The target is a barstar domain-containing protein from Actinomycetes, named for the inhibitor of the ribonuclease barnase. Its binding site is largely helical, with hydrophobic side chains bordered by charged ones.

Target sequence: MPTPDALPRWLDLRDGPAPAGDRTVGGQACRTRAGLFAEFARALAFPAHFGANWDAFADCLRDAVQADPVLTVAHAEDLLVAEPHHLPVLLDIVSVLAQTTAPVTLILHAVPPSTQLVARLHAALPR

The starting nanobody: QVQLVESGGGMVQPGGSLRLSCAASGFTFRFAWMSWVRRAPGKGPEWVSTIGPFDGNTNYADSVKGRFTISRDNAKNTLYLQMNSLKPEDTALYYCAARDFITREDHWGQGTQVTVSS

Predicted complex (target, then binder):
Amino acid sequence: MPTPDALPRWLDLRDGPAPAGDRTVGGQACRTRAGLFAEFARALAFPAHFGANWDAFADCLRDAVQADPVLTVAHAEDLLVAEPHHLPVLLDIVSVLAQTTAPVTLILHAVPPSTQLVARLHAALPR
Amino acid sequence: QVQLVESGGGMVQPGGSLRLSCAASGFTFRFAWMSWVRRAPGKGPEWVSTIGPFDGNTNYADSVKGRFTISRDNAKNTLYLQMNSLKPEDTALYYCAARDFITREDHWGQGTQVTVSS
């Protein structure tokens, strides 16, 4: 089991702004599940027929990360704050994808540094 | 080693109900798409229903919508199919199937027979 200060290898929390880029997920757009689906679909170019549910999201995310396994979220302090019960589902999906031979890394940028985000991550991670 | 073991089949009169179970082992059940597929005598496989691993979304063939309900219990590694308002055309060997999220490998059980006749 991880200690309270340890995050899994695939989850990298960084202080400061995220690099600019079309593929960067804006955490401010991801305050709800619906916003998160729309923003990931934009940033990672999900197919137009993408269904708005976590199972379809997992399929699309799996396909999207095969070319580039690094997922970057700006303003991660806002990630699912309006619907926090969904954070464990997102982390479940990424944790499974991190078990592949080209493992996914989720990079979360918080501005300013956020003890609330750290606490939310530890509470949402399995085990 | 992957195992899928179906049970709960049997004979029932039209209009009756049955509940099928599928006990799973040898893979991470939590992260698999789980499906029911049936084979009627002299026919090829017909997809019946699927339930997803992350959101639990369910989908049904038009022929069973409103009559069948798929569900899963991740704590017991068990898939279920509640079949109501059964018709003679539902007579088939019912298979439990799993698709692993990562490997995309399909696994199948041996099937359980459902017979609907008066």

All structures and binding effects here are computed, not measured. Numbering runs sequentially along each chain rather than by an antibody scheme. Target residues are always labelled as such; all others are the binder's.

Trial 1 changes Gly52 to His and Asp55 to Ala in CDR2. Gly52 grazes target Asp55, while the binder's Asp55 salt-bridges target Arg33 and touches target Asn53, Trp54 and Asp55. The variant is predicted to be less able to bind. No reliable pose emerges, so crowding and the missing salt bridge are only possible explanations.

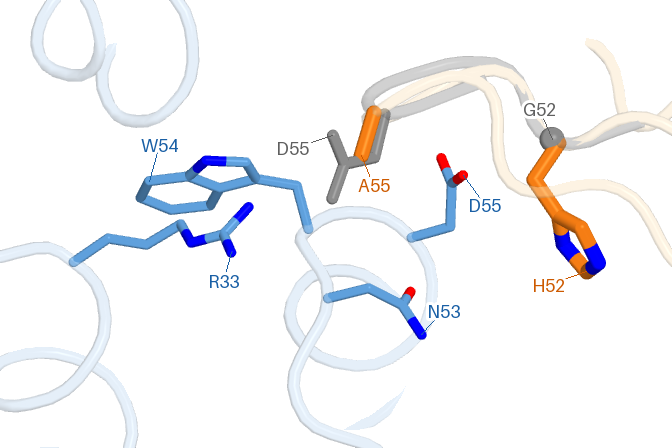
Gly52 to His and Asp55 to Ala on the earlier pose (old side chains gray, new orange), with target Arg33, Trp54 and Asp55 in blue. Throughout, dashed lines are the polar contacts of just the one model drawn; only those that persist from model to model count as bonds in the text.

Trial 2 changes that same Asp55 to Phe, and CDR3's Arg104, near the like-charged target Arg62, to Lys. With both in place, predicted binding is about the same. Phe55 rests against target Trp54, His86 and Val89, and Lys104 pairs with target Asp63, perhaps offsetting the lost salt bridge. The start remains the working design.

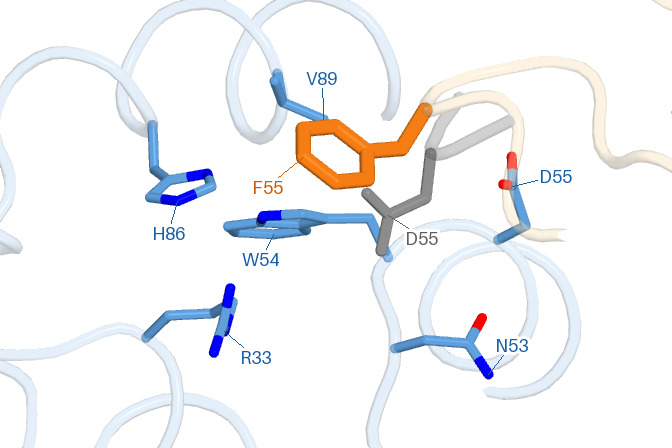
Asp55 to Phe, with target Arg33, Trp54, His86 and Val89.

Trial 3 changes Arg30 to Tyr and Trp33 to Tyr in CDR1. Arg30 salt-bridges target Asp92, and Trp33 lies against target Asp55. Computed binding comes out about equal, and neither is kept. Tyr30 hydrogen-bonds to target Asp92, and Tyr33 to target Asp59 and the target Asp55 backbone, apparently an even trade.

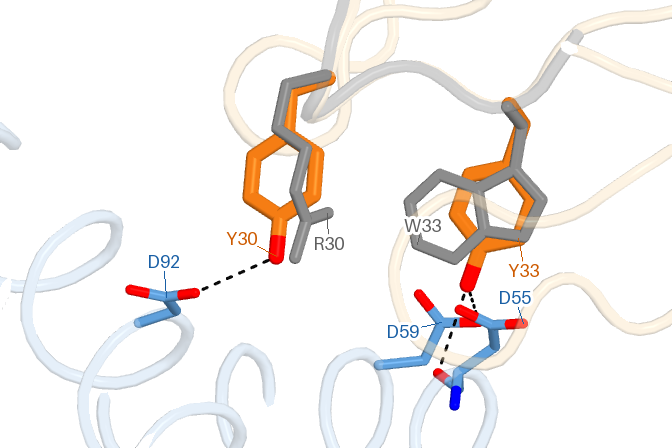
Arg30 to Tyr and Trp33 to Tyr, with target Asp55, Asp59 and Asp92.

Trial 4 evaluates Pro53 to His, Phe54 to Tyr and Asp55 to Phe. Pro53 touches target Asp55, and Phe54 nestles among target Trp54, Asp55, Ala58 and Ile93. This binder is predicted to bind more weakly. Its placement is uncertain, but Phe55 is tolerated in trial 2, so suspicion falls on the other mutations.

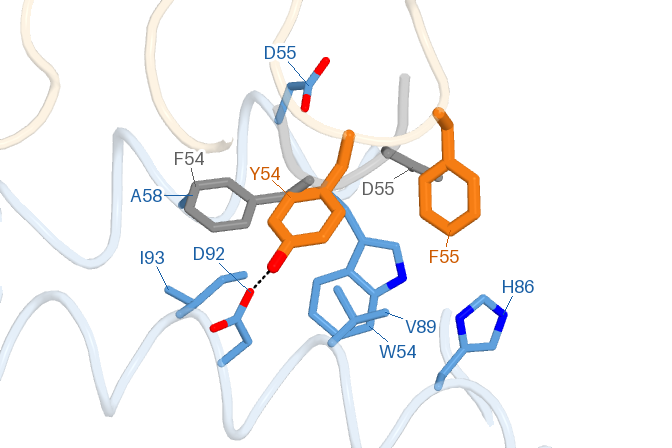
Phe54 to Tyr and Asp55 to Phe, with target Trp54, Val89 and Ile93.

Trial 5 changes Phe54 to Arg and Phe101 to Gln. Phe101, in CDR3, contacts target Ala58, Arg62, Val96 and Leu97. The binder bearing both underperforms in the prediction and has no dependable pose. Polar side chains probably suit these largely hydrophobic surfaces poorly.

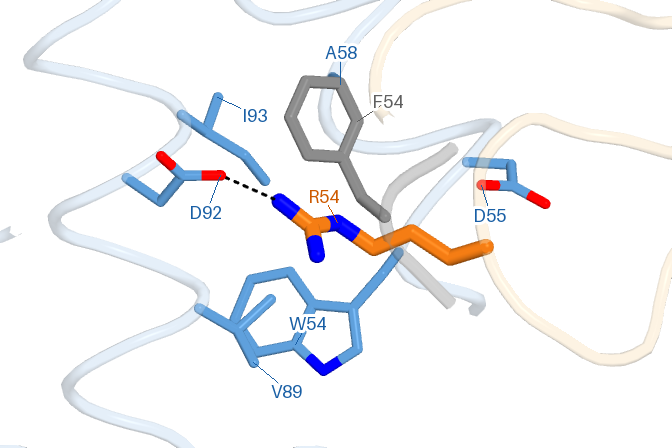
Phe54 to Arg, with target Trp54, Ala58 and Ile93.

Trial 6 changes Phe31 to Leu, Pro53 to Ala and Asn57 to Ser. Phe31 touches target Val96, Pro53 target Asp55, and Asn57 target Asn53 and Asp55. The variant is predicted to be strongly affinity-enhancing and becomes the working design. Leu31 keeps its partner, Ala53 makes a backbone hydrogen bond to target Asp55, and Ser57 has no lasting contact. Unlike proline, alanine has a backbone NH to donate, a plausible advantage, though no mutation is tested alone.

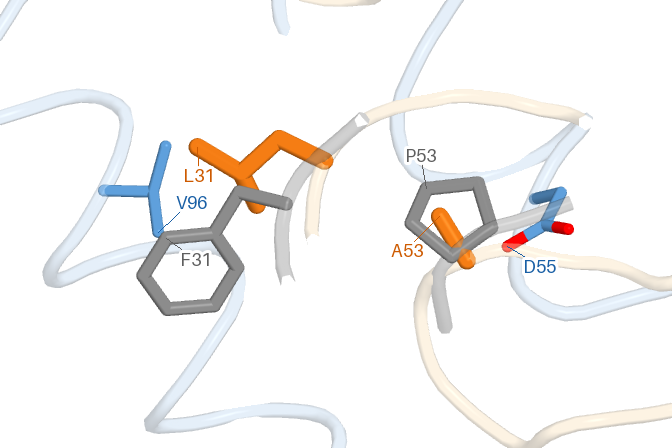
Phe31 to Leu and Pro53 to Ala, with target Asp55 and Val96.

Trial 7 changes Arg30 to Lys and Trp33 to Tyr. Arg30 pairs with target Asp92, and Trp33 now hydrogen-bonds to target Asp55. The mutations are expected to leave the binder less able to bind. Tyr33 bonds as in trial 3, but Lys30 finds no steady partner, suggesting that lysine lacks arginine's reach here.

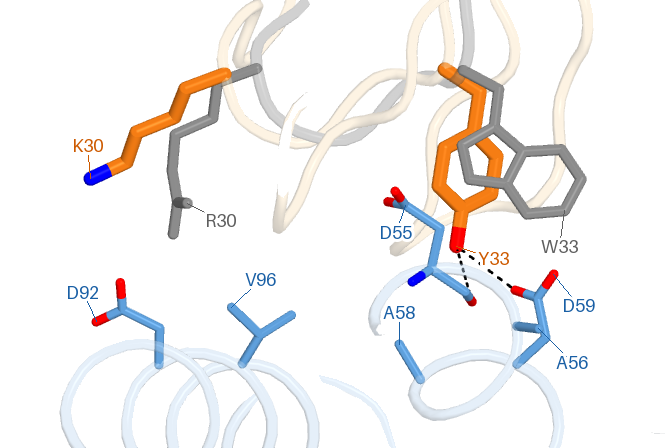
Arg30 to Lys and Trp33 to Tyr, with target Asp55, Asp59 and Asp92.

Trial 8 changes Trp33, against target Asp55, to Val, and Arg104 to Tyr. Arg104 currently salt-bridges target Asp59 and Asp63, beside target Arg62. With both in place, modelled binding is stronger, and both carry forward. Val33 still touches target Asp55, while Tyr104 hydrogen-bonds to target Arg62, Asp63 and Gln66. Less bulk at 33 or less charge repulsion at 104 could explain the gain.

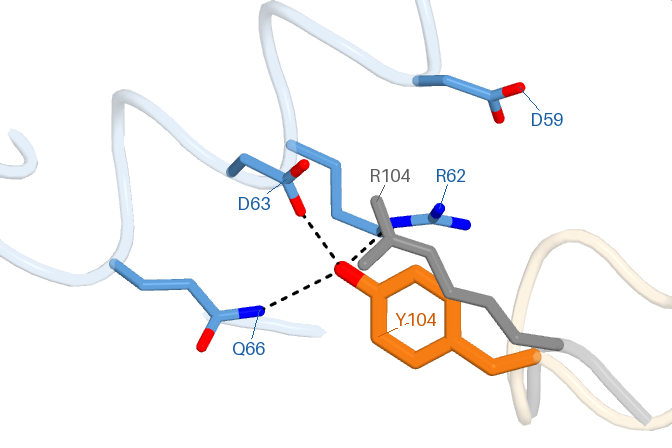
Arg104 to Tyr, with target Asp59, Arg62, Asp63 and Gln66.

Trial 9 changes Arg30 to Tyr and Ala53 to Pro, replacing partners of target Asp92 and Asp55 respectively. Computed binding comes out far weaker. Both new residues merely brush those aspartates, so losing the salt bridge and backbone hydrogen bond is the likely cost.

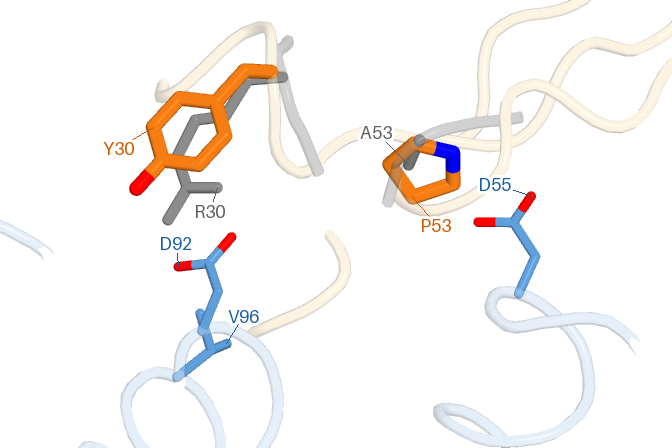
Arg30 to Tyr and Ala53 to Pro, with target Asp55 and Asp92.

Trial 10 evaluates Phe54 to Trp and Tyr104 to Arg. Phe54 contacts target Asp55, Ala58, Asp92 and Ile93, and Tyr104 holds its hydrogen bonds from trial 8. This binder is predicted to bind more strongly and becomes the working design. The binder's Trp54 additionally reaches target Trp54 and Val96, while Arg104 salt-bridges target Asp63. The larger ring may fill the site better, though arginine could also contribute.

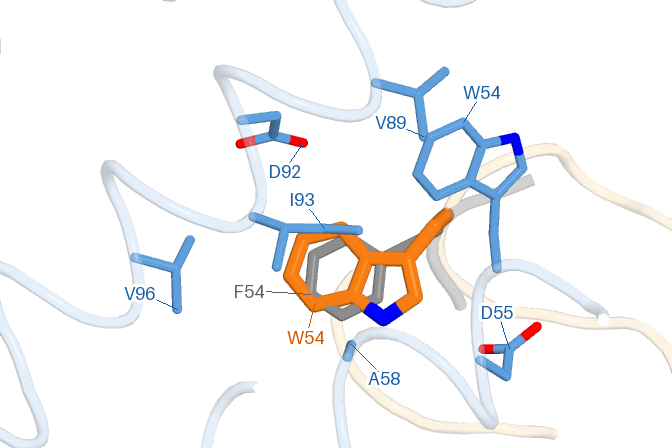
Phe54 to Trp, with target Trp54, Ala58, Ile93 and Val96.

Trial 11 changes Trp54 to Asn, Asp55 to Phe and Phe101 to Glu. The outgoing aromatics cover the hydrophobic patch, and Asp55 leans on target Trp54. The binder bearing these falls far behind in predicted binding. It cannot be placed reliably, plausibly because polar groups replace both central rings.

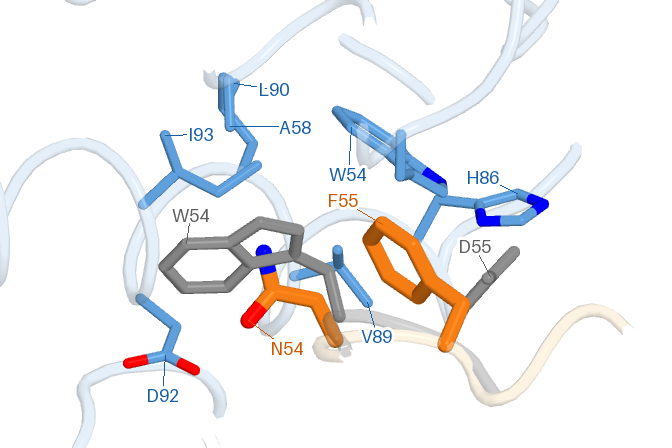
Trp54 to Asn and Asp55 to Phe on the earlier pose, with target Trp54, Val89 and Ile93.

Trial 12 changes Ala53 to Lys, Phe101 to Ile and Arg104 to Tyr. Ala53 bonds to target Asp55, and the other two touch target Arg62. The variant is predicted to be sharply affinity-lowering, with no trustworthy pose. Since Tyr104 is accommodated in trial 8, lysine's bulk or the missing ring at 101 seems likelier to be responsible.

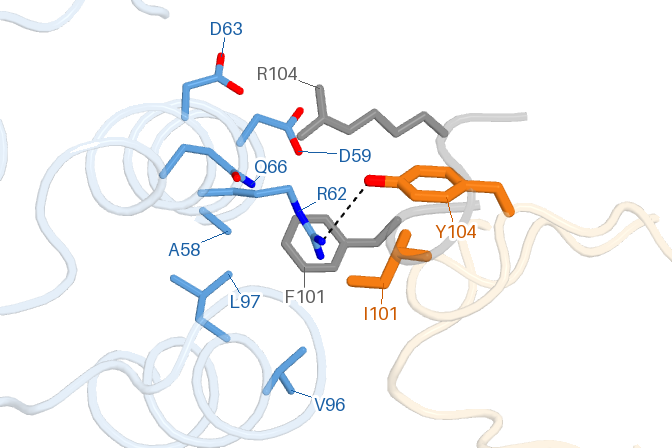
Phe101 to Ile and Arg104 to Tyr, with target Arg62, Asp63 and Val96.

Trial 13 changes Ala53, bonded to target Asp55, to Pro, and Trp54, spanning the hydrophobic patch, to Phe. The variant is expected to be much less able to bind. Pro53 loses the hydrogen bond, and Phe54 misses target Trp54 and Val96. This supports the readings of trials 6 and 10 without separating the effects.

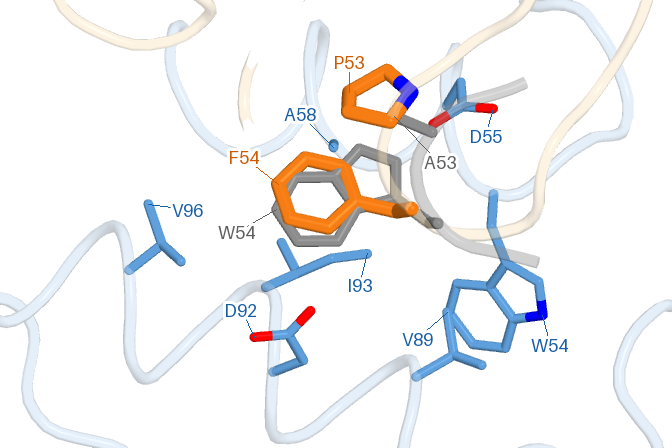
Ala53 to Pro and Trp54 to Phe, with target Trp54, Asp55 and Val96.

Trial 14 changes Arg30 to Thr, Leu31 to Lys and Arg104 to Lys. Their partners include target Asp92, Val96 and Asp63 respectively. With these in place, predicted binding is far weaker. Thr30 disengages, Lys31 takes over the salt bridge to target Asp92, and Lys104 keeps arginine's contacts. The CDR1 changes seem the likelier cause, perhaps by shifting Trp54, which leaves target Trp54 and Asp55.

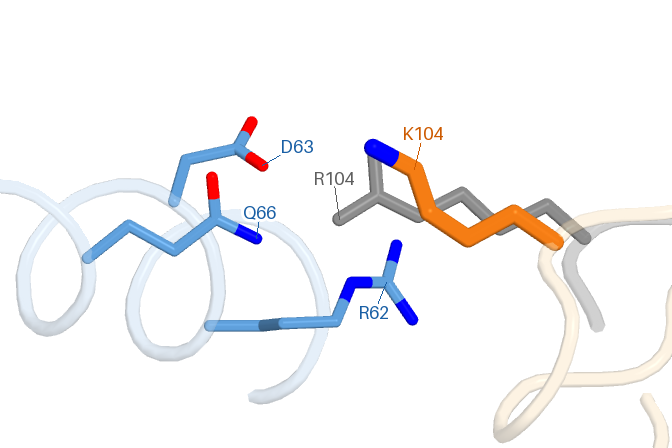
Arg104 to Lys, with target Arg62, Asp63 and Gln66.

Trial 15 changes Arg30, paired with target Asp92, to Lys, and Phe101, seated on target Ala58, Arg62, Val96 and Leu97, to Leu. Modelled binding comes out much weaker. Lys30 again lacks a partner, and Leu101 touches only target Asp55, suggesting that hydrophobicity alone cannot replace the ring.

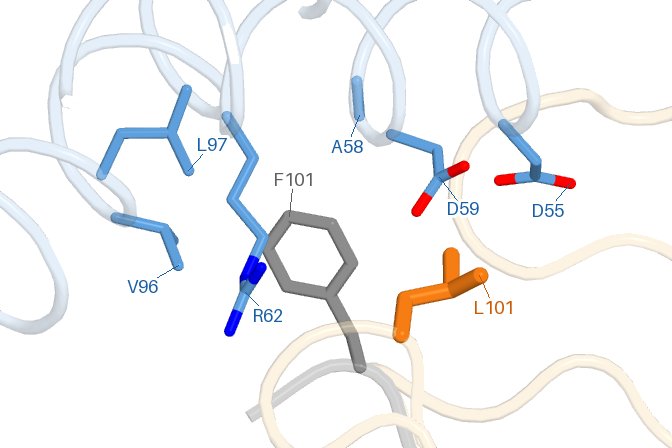
Phe101 to Leu, with target Asp55, Arg62, Val96 and Leu97.

Trial 16 evaluates Val33 to Thr and Ala53 to Tyr, at two positions touching target Asp55. This binder is predicted to bind far more weakly. Thr33 loses contact, Tyr53 keeps the backbone bond, and Trp54 shifts as in trial 14. That bond seems insufficient by itself; a small residue at 53 or a nonpolar one at 33 may also matter.

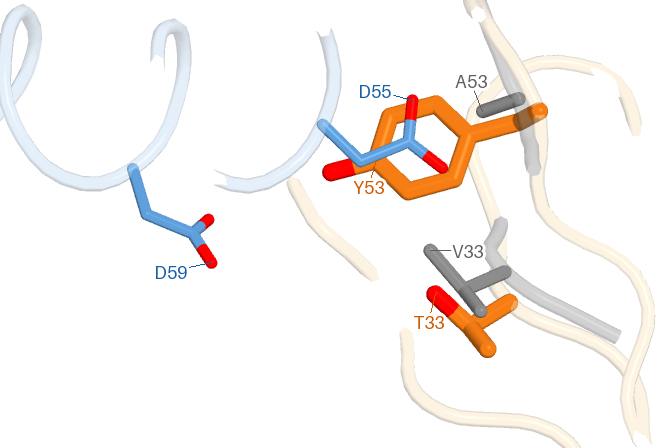
Val33 to Thr and Ala53 to Tyr, with target Asp55 and Asp59.

Trial 17 changes Phe101 to Leu and Arg104 to Gly, where both old residues lie against target Arg62. The binder bearing them greatly underperforms in the prediction. Leu101 sits on target Asp55 and Asp59, and Gly104 cannot salt-bridge target Asp63, so CDR3 probably loses much of its hold.

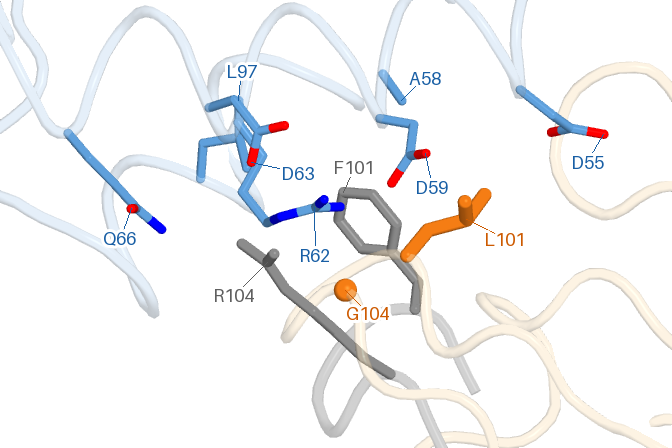
Phe101 to Leu and Arg104 to Gly, with target Asp59, Arg62 and Asp63.

Trial 18 changes Gly52 to Asp, Trp54 to Leu and Asp55 to Ser. All three sit near target Asp55, with Trp54 extending across the hydrophobic patch. The variant is computed to be strongly affinity-lowering. Ser55 hydrogen-bonds to target Asp55, but Asp52 brings a like charge beside it, and Leu54 misses target Ala58, Asp92 and Val96. Repulsion and reduced coverage may both contribute.

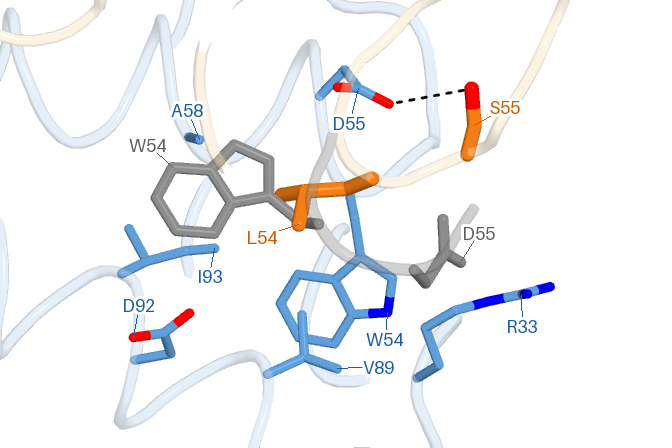
Trp54 to Leu and Asp55 to Ser, with target Trp54, Asp55 and Ile93.

The best design overall comes from trial 10 and is predicted to bind far better than the start. It carries Phe31 to Leu, Trp33 to Val, Pro53 to Ala, Phe54 to Trp and Asn57 to Ser.

Its sequence: QVQLVESGGGMVQPGGSLRLSCAASGFTFRLAVMSWVRRAPGKGPEWVSTIGAWDGSTNYADSVKGRFTISRDNAKNTLYLQMNSLKPEDTALYYCAARDFITREDHWGQGTQVTVSS

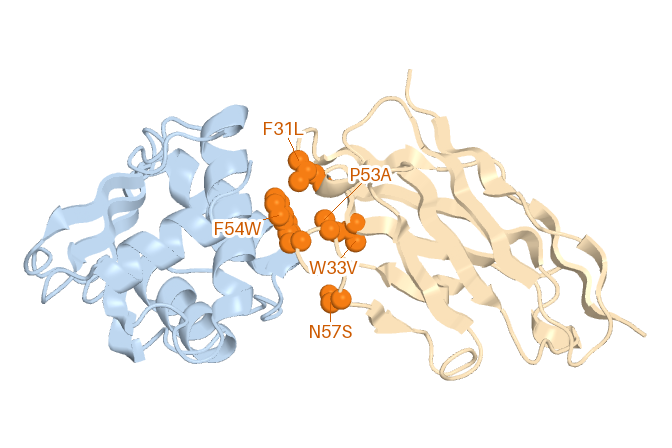
The final complex, with the target pale blue, the binder pale orange and side chains differing from the start as orange spheres.

The predictions favor two aromatic anchors, Trp54 and Phe101, covering the surface around target Ala58, Ile93, Val96 and Leu97. Around them, they favor Arg30 reaching target Asp92, a small residue at 53 with its backbone NH free for target Asp55, and modest aliphatic side chains at 31 and 33. Positions 55 and 104 appear more permissive, with arginine, lysine and tyrosine at 104 all able to reach target Asp63. Because the mutations come in groups, these preferences remain inferences. The predictions argue against smaller or polar replacements for the anchors, proline or bulk at 53, losing contact at 30, and an acid at 52 beside target Asp55.